Biochemist: Which surface of the target does this antibody Fv cover?

Structural biologist: On this bacterial glutaredoxin domain-containing protein, it covers the N-terminus, a leucine-rich helix, the following loop and a neighbouring strand. All structures and binding effects here are computed, not measured.

Biochemist: The target sequence is MTRGVDEIYVAKGKKAVHLDLKASRPGKAELLALLLGPTGGLRAPTLRVGRTLLVGFNEEAYAKILK

The starting Fv is VH: QVQLPESGPRLVKPSETLSLTCSVSGESDDDDLYQWTWIRQHPGKGLEWIGNILSDGKTYYSPSLKTRLTISIDTSKNQFYLRLNSATAADTAVYYCARMLLDTRQEYKVTLIIDVWGQGTTVTVSS VL: DIVMTQSPLSLPVTPGEPASISCRSSQSLLTSNGTNKLDWYLQKPGQSPQLLIYLASIRFSGVPDRFSGSGSGTYFTLKISRVEAEDVGVYYCMQNFQSPLTFGQGTKVEIK

Predicted structure:
Amino acid sequence: MTRGVDEIYVAKGKKAVHLDLKASRPGKAELLALLLGPTGGLRAPTLRVGRTLLVGFNEEAYAKILK
Amino acid sequence: QVQLPESGPRLVKPSETLSLTCSVSGESDDDDLYQWTWIRQHPGKGLEWIGNILSDGKTYYSPSLKTRLTISIDTSKNQFYLRLNSATAADTAVYYCARMLLDTRQEYKVTLIIDVWGQGTTVTVSS
Amino acid sequence: DIVMTQSPLSLPVTPGEPASISCRSSQSLLTSNGTNKLDWYLQKPGQSPQLLIYLASIRFSGVPDRFSGSGSGTYFTLKISRVEAEDVGVYYCMQNFQSPLTFGQGTKVEIK
């Protein structure tokens, strides 16, 4: 399911952590855990735009990717 | 196709530990992300989620079972396990292992789905 | 916990006729990006559950188009446009909006 995803933005408070999967790819469990909240459910919001995953809400990342 | 047969003792005495194994076999896409899952179905009643485990051993448990529950994984054997301590008659159920897959196929619509289920194994807790 | 309530609990059907099952959640399953975290499963007699519909309305791969899902927020419907004999079994709704994942109590569909 990450076939077709090249990068991920993960919200951490007002900051976003950027992962370039073409440059460096974490292990499957580590990658999935970034998408999960503390109870194991998918973080909200999480969405795919083109080849980018947006995990959690971050205003700067949304402005950049959803232009 | 992924297959998830469950195995373990079918009769468990009250206060003892319920222990089950899920053996994972079959082919999956290397790009798929998923959690391994235990779910149970009580006699004549609905389904109850028990917990999930990732391949690195990270776990997520149902709050109602958390104090009695251990889920573990051995990736070298392609197996994951359920242990439920202090069994009671309320733990009598059909136990399923399952796969919870991250689905990103549609733009915007990212979700987790349970796309593969084992055949189920009945465990009876009785004196 | 989110309580999922199905209606009816038993649904006798005539082959070739439509069928409808409802599912109500104790709180909204609608996410901020407009998706409803509600899935439908079918458990045929003697089998494990199988996914039919996810995100309220998306058919899973291989599911016939006579199955459709609709609804939003707290009220959802699964419809079978023309029931076939192979459609008998117990239908469950499930929410994955928040942990713990919870299921409806099931609707048994059988031929009258």

Numbering is sequential along each chain. H: and L: mark the binder's heavy and light chains; target residues have no prefix. Each variant is built on the reference, the best design so far.

Take H:D32E+H:T111I. H:D32 grazes M1 and K28, and H:T111 grazes L42. Is this variant predicted to bind more strongly?

Structural biologist: No, far more weakly. No reliable pose emerges, and such faint original contacts don't explain why.

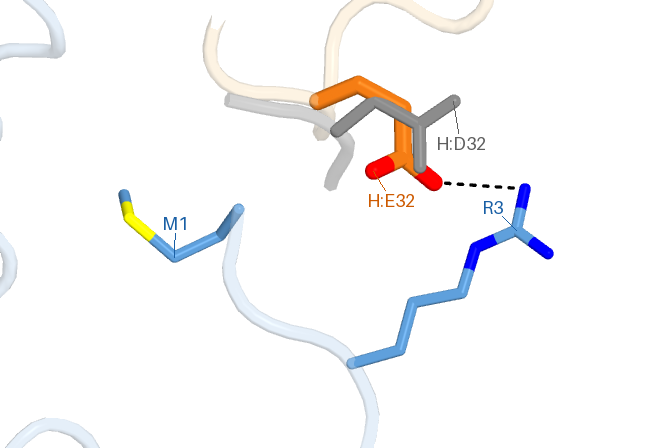
H:D32E near M1 and R3, with the old side chain gray, the new one orange and target residues blue. In every panel, a dashed line is a polar contact in that particular model; only those that persist from model to model count as bonds in the text.

Biochemist: H:L112 rests against L42. Tell me plainly whether H:L112I helps or harms predicted binding.

Structural biologist: Neither, really. Isoleucine keeps that contact, though H:L102 loses L35. Either branched hydrocarbon seems adequate here.

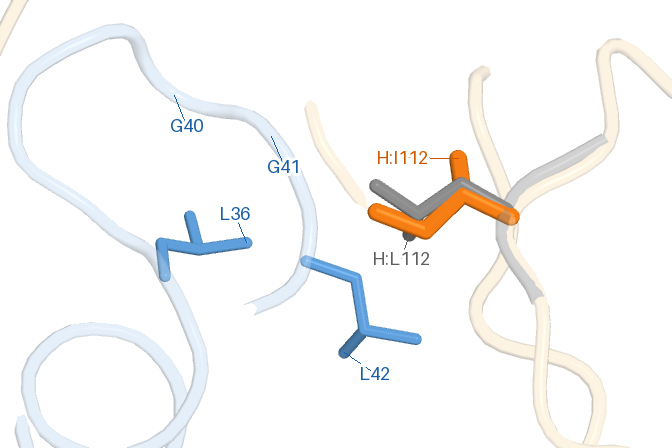
H:L112I near G40, G41 and L42.

Biochemist: H:L33 nestles among T2, K28, L31 and L32, while H:L101 has no steady contact. Going by the predictions, would I regret ordering H:L33F+H:L101P?

Structural biologist: Probably; binding gets far worse, with no dependable pose. The ring may crowd the helix, or proline may distort CDR-H3.

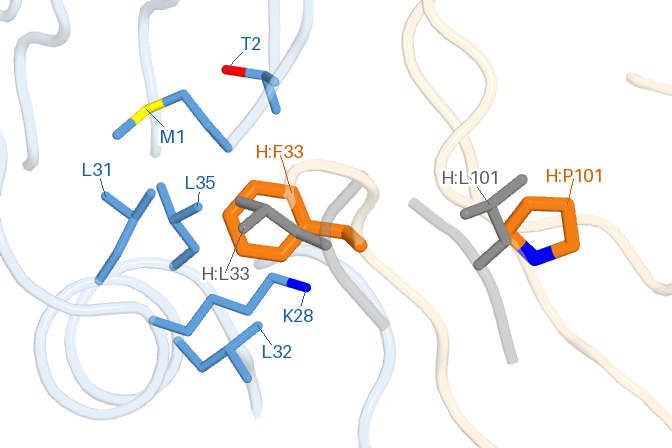
H:L33F+H:L101P near K28, L31 and L32.

Biochemist: H:L102 touches L35, and L:S99 touches T39. Is H:L102V+L:S99T a stronger binder in the model?

Structural biologist: No, much weaker, and its placement is uncertain. Both edits add branching beside the backbone, which might fit poorly, but their effects can't be separated.

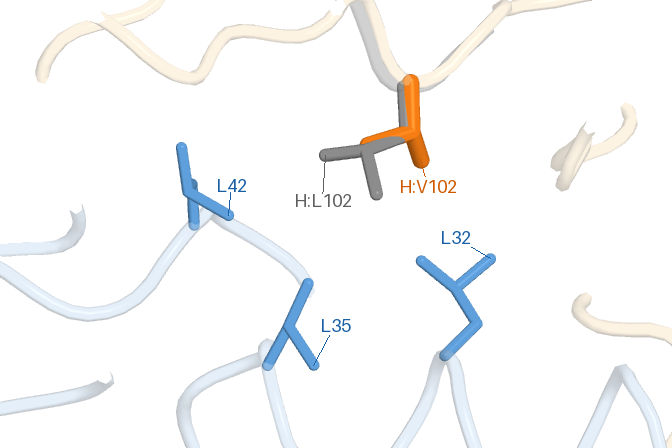
H:L102V near L32, L35 and L42, overlaid on the reference pose.

Biochemist: H:Y108 lies against L47 and V49 and forms a backbone hydrogen bond with R48. Does H:Y108G help or harm predicted binding?

Structural biologist: It harms it. The backbone bond survives, but the packing goes, as do contacts from H:D31 to R3 and H:E107 to R48. The ring probably matters for covering the strand's hydrophobic side chains.

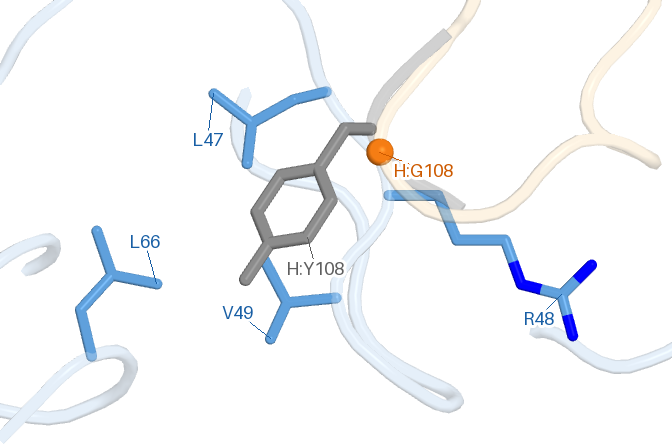
H:Y108G near L47, R48 and V49.

Biochemist: H:Y60 covers L36, P38, T39 and G40; L:T35 has no steady partner. Would I regret H:Y60F+L:T35N?

Structural biologist: No, predicted binding improves, making this the reference. Phenylalanine keeps the same partners, suggesting the hydroxyl is dispensable, and L:N35 still has none. H:L112 gains G41 and L:N33 gains P45, while H:L102 loses L35. Neither edit can take sole credit.

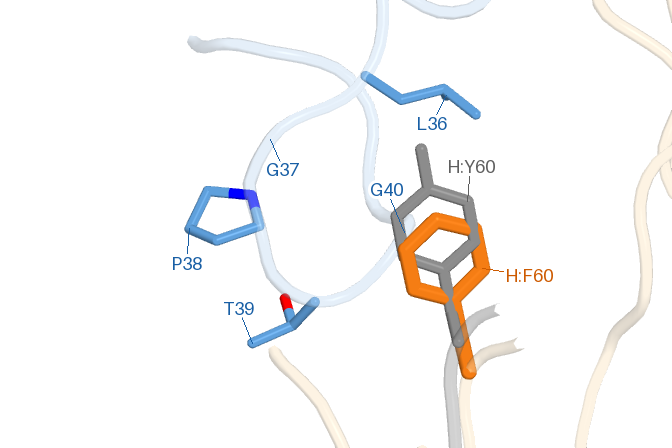
H:Y60F near L36, P38, T39 and G40.

Biochemist: H:D32 now makes a backbone hydrogen bond to K28. H:Q35 touches L36 and hydrogen-bonds to the G40 backbone. Is H:D32E+H:Q35M predicted to be stronger?

Structural biologist: Yes, and it becomes the reference. H:E32 only brushes M1 and K28, while H:M35 settles against L32 and L36. H:L54 picks up A29 and A33, and H:L102 regains L35. Hydrophobic packing along the helix plausibly outweighs the lost bonds, though neither edit is isolated. H:D32E is evidently tolerable here, casting suspicion on H:T111I earlier.

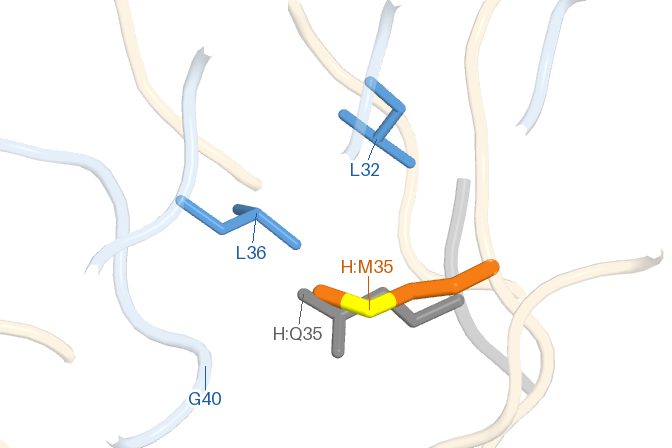
H:Q35M near L32, L36 and G40.

Biochemist: H:L54 sits on A29 and A33, and L:K37 grazes L42. What does H:L54S+L:K37Y do to computed binding?

Structural biologist: It harms it badly. Serine merely skims L32, and tyrosine hardly reaches L42 and T46. H:L33 also loses L32, and CDR-H3 loses some hold on R48. A small polar residue probably leaves the alanines uncovered, though tyrosine may share the blame.

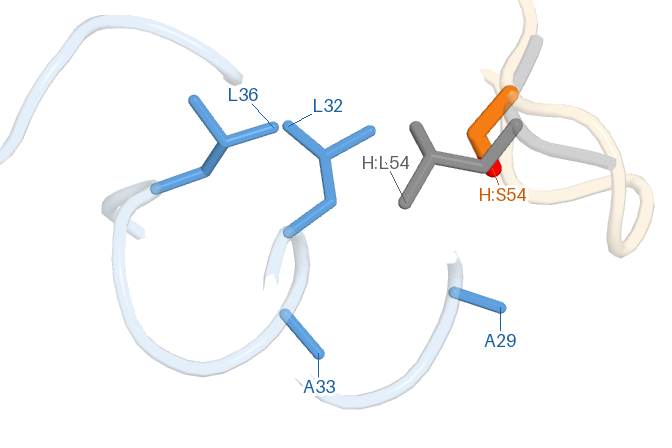
H:L54S near A29, L32 and A33.

Biochemist: L:N33 leans on P45 and L47. Is L:N33D an order I'd regret?

Structural biologist: No, it improves predicted binding and is carried forward as the reference. Aspartate keeps both contacts and adds a hydrogen bond to the T46 backbone. L:T31 gains A44, although H:F60 loses P38. The carboxylate likely makes a good acceptor for a backbone NH on this strand.

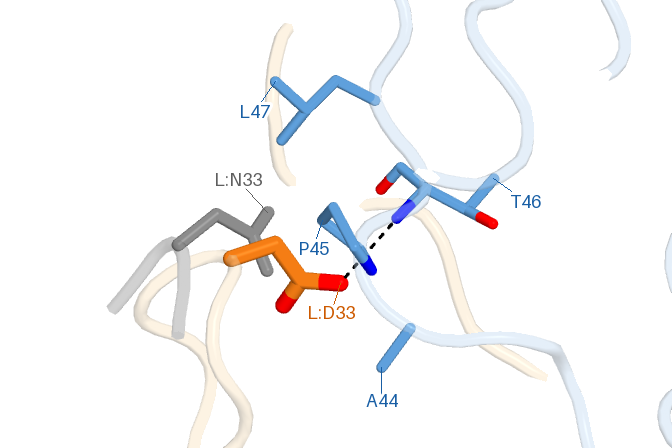
L:N33D near P45, T46 and L47.

Biochemist: H:S55 just reaches A29, and L:D33 holds P45, T46 and L47. Does H:S55N+L:D33P bind more strongly in the model?

Structural biologist: No, more weakly. H:N55 still only brushes A29, while proline keeps just L47 and L:T31 loses A44. Proline cannot supply that side-chain hydrogen bond, the likelier cause despite contacts gained elsewhere.

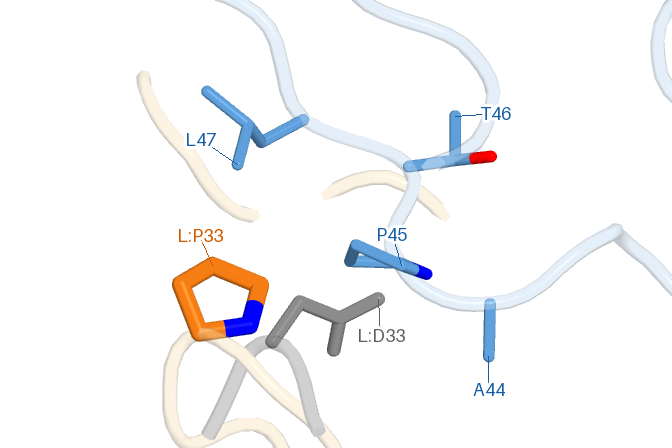
L:D33P near P45, T46 and L47.

Biochemist: H:Y108 still covers L47 and V49 and pairs with the R48 backbone. Plainly, does H:Y108E help or harm?

Structural biologist: It harms predicted binding. Like glycine, glutamate keeps the backbone bond and loses the packing. A charged side chain appears no substitute for the ring, even with R48 nearby.

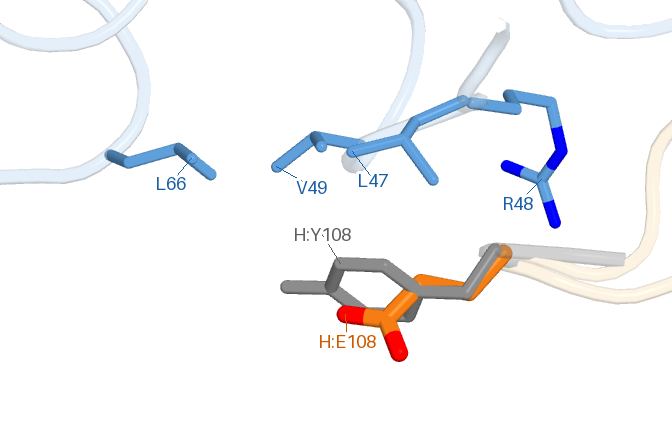
H:Y108E near L47, R48 and V49.

Biochemist: H:F60 touches L36, T39 and G40. H:E107 lies along R48 and hydrogen-bonds to the G50 backbone. Would I regret H:F60Y+H:E107R?

Structural biologist: Probably; modelled binding gets worse. Tyrosine keeps the same partners, but arginine finds none that last. H:R105 loses its backbone bond to R48, and H:Y108 loses L47. A positive charge beside R48 may unsettle the loop, though restoring the hydroxyl could also cost something.

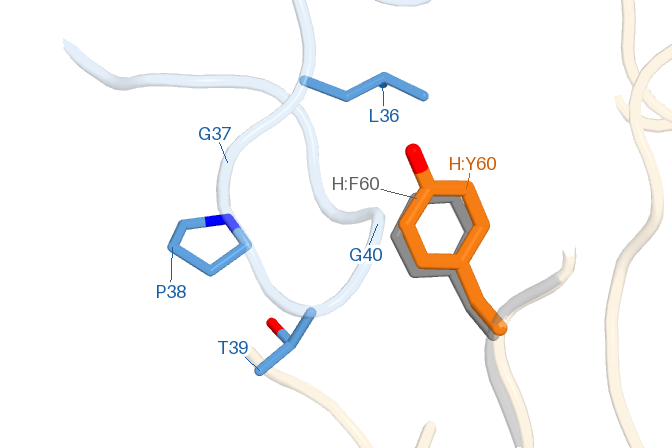
H:F60Y near L36, T39 and G40.

Biochemist: L:S32 skims A44 and P45. Is L:S32T expected to be stronger?

Structural biologist: No, about equivalent, so the reference stays. Threonine skims the same pair, and H:V110 loses L53. The extra methyl seems to find little to bury.

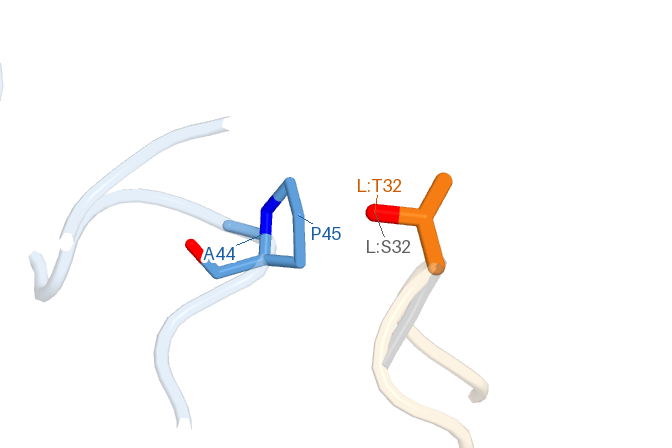
L:S32T near A44 and P45.

Biochemist: H:D31 pairs with the M1 and T2 backbone and rests on T2 and R3. H:L102 touches L35. Does H:D31N+H:L102W help or harm predicted binding?

Structural biologist: It harms it greatly. Yet asparagine extends the backbone pairing to R3, and tryptophan reaches T2, L35, L42 and L53. Meanwhile H:M35 loses L32, H:L54 loses A33 and H:V110 loses L53. The bulky ring may displace its neighbours, or removing the charge near R3 may hurt.

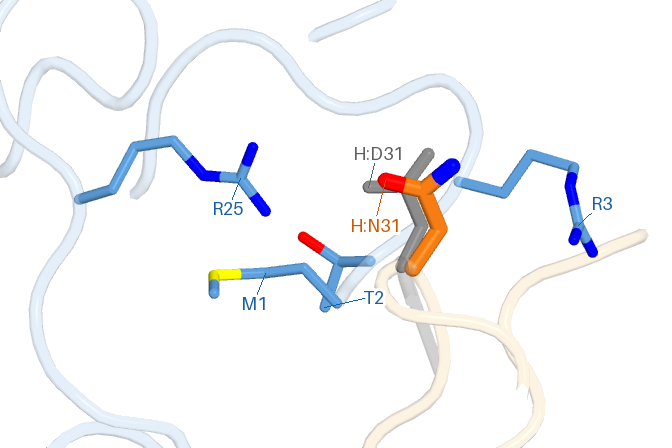
H:D31N near M1, T2 and R3.

Biochemist: H:L33 fits among M1, K28, L31 and L32, while L:S99 now only grazes T39. Would I regret H:L33F+L:S99F?

Structural biologist: Probably; predicted binding falls. L:F99 spreads over T39, G40 and G41. H:F33 touches T2, K28 and L31 but misses L32, which H:M35 also loses. Both variants containing H:L33F fare poorly, suggesting leucine fits better, though each carries another edit.

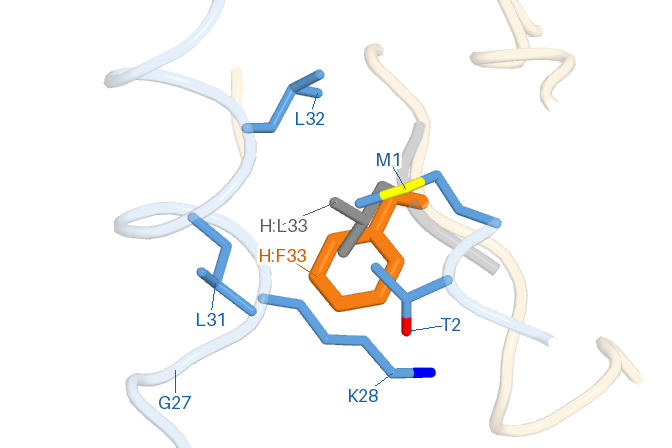
H:L33F near T2, K28, L31 and L32.

Biochemist: H:T104 makes a backbone hydrogen bond to R48, and L:D33 still holds P45, T46 and L47. Is H:T104S+L:D33S stronger in the model?

Structural biologist: No, weaker. H:S104 keeps its bond and adds one to the M1 backbone, but H:R105 and H:E107 lose R48. L:S33 retains only L47, perhaps being too short to reach T46. Either edit could contribute.

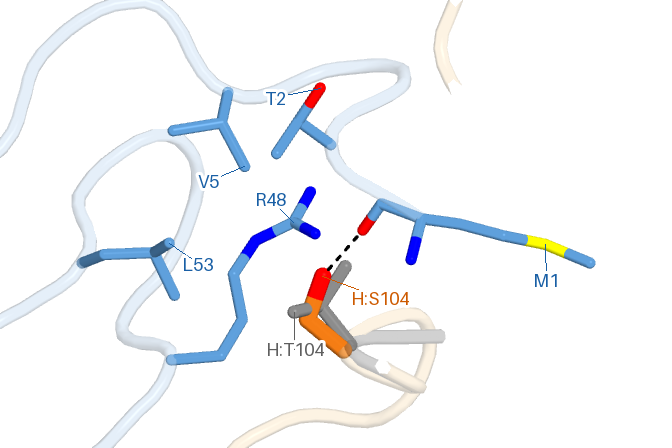
H:T104S near M1 and R48.

Biochemist: H:L102 rests on L35, and H:T111 brushes L42. Does H:L102K+H:T111S help or harm?

Structural biologist: It severely harms predicted binding, leaving no trustworthy pose. Burying lysine among leucines would be costly. Still, every variant altering either position does very badly and has a second edit, so the cause stays uncertain.

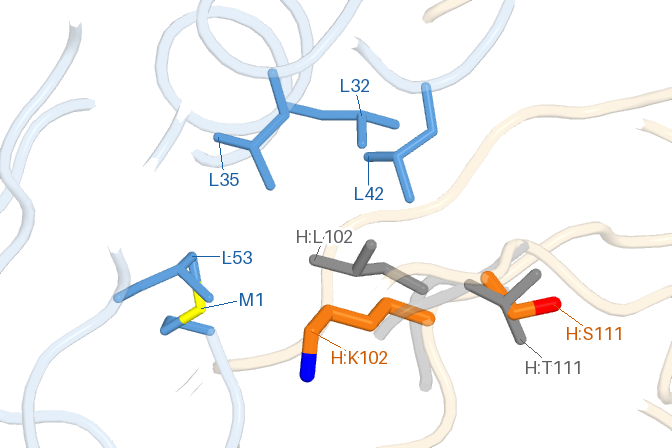
H:L102K+H:T111S near L32, L35 and L42, overlaid on the reference pose.

Biochemist: H:S55 grazes A29, and L:S32 grazes A44 and P45. Would I regret H:S55L+L:S32N?

Structural biologist: Not really; predicted binding is about unchanged, and the reference stays. Leucine reaches K28 and asparagine rests on P45, but H:L54 loses A29 and H:V110 loses L53. Gains at the rim may simply offset those losses.

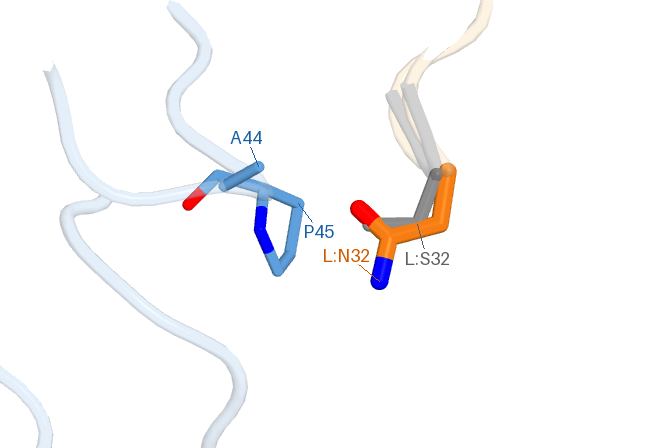
L:S32N near A44 and P45.

Biochemist: Which design is best overall?

Structural biologist: The one carrying H:D32E+H:Q35M+H:Y60F+L:N33D+L:T35N. It is predicted to bind far better than the start, with a confidently modelled interface.

Its sequence is VH: QVQLPESGPRLVKPSETLSLTCSVSGESDDDELYMWTWIRQHPGKGLEWIGNILSDGKTFYSPSLKTRLTISIDTSKNQFYLRLNSATAADTAVYYCARMLLDTRQEYKVTLIIDVWGQGTTVTVSS VL: DIVMTQSPLSLPVTPGEPASISCRSSQSLLTSDGNNKLDWYLQKPGQSPQLLIYLASIRFSGVPDRFSGSGSGTYFTLKISRVEAEDVGVYYCMQNFQSPLTFGQGTKVEIK

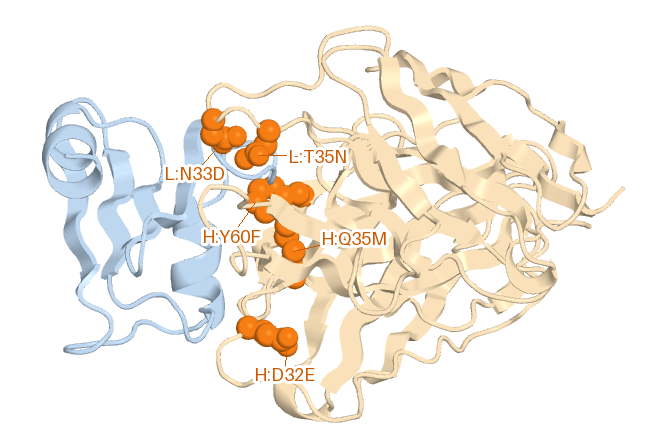
The final complex, with the target pale blue, the binder pale orange and side chains that differ from the start as orange spheres.

Biochemist: What does this target want from a binder?

Structural biologist: The predictions favor hydrophobic side chains of modest size along the helix: leucine at H:33, H:54 and H:102, and methionine at H:35. Phenylalanine at H:60 covers the adjoining loop, and leucine or isoleucine at H:112 covers L42. These preferences mostly come from paired edits, so they are tentative.

Along the strand, the clearest preferences are tyrosine at H:108 over L47 and V49, and aspartate at L:33 bonding to the T46 backbone. H:V110 adds packing, and CDR-H3 backbone bonds hold R48. The models also favor keeping H:D31 and H:E107 acidic beside R3 and R48, while L:32 tolerates several small polar residues.

Avoid stripping the ring from H:108 or shortening L:D33, and be wary of bulky rings or polar groups replacing the leucines that face the helix. Extra contacts offer little predicted benefit when established packing is lost.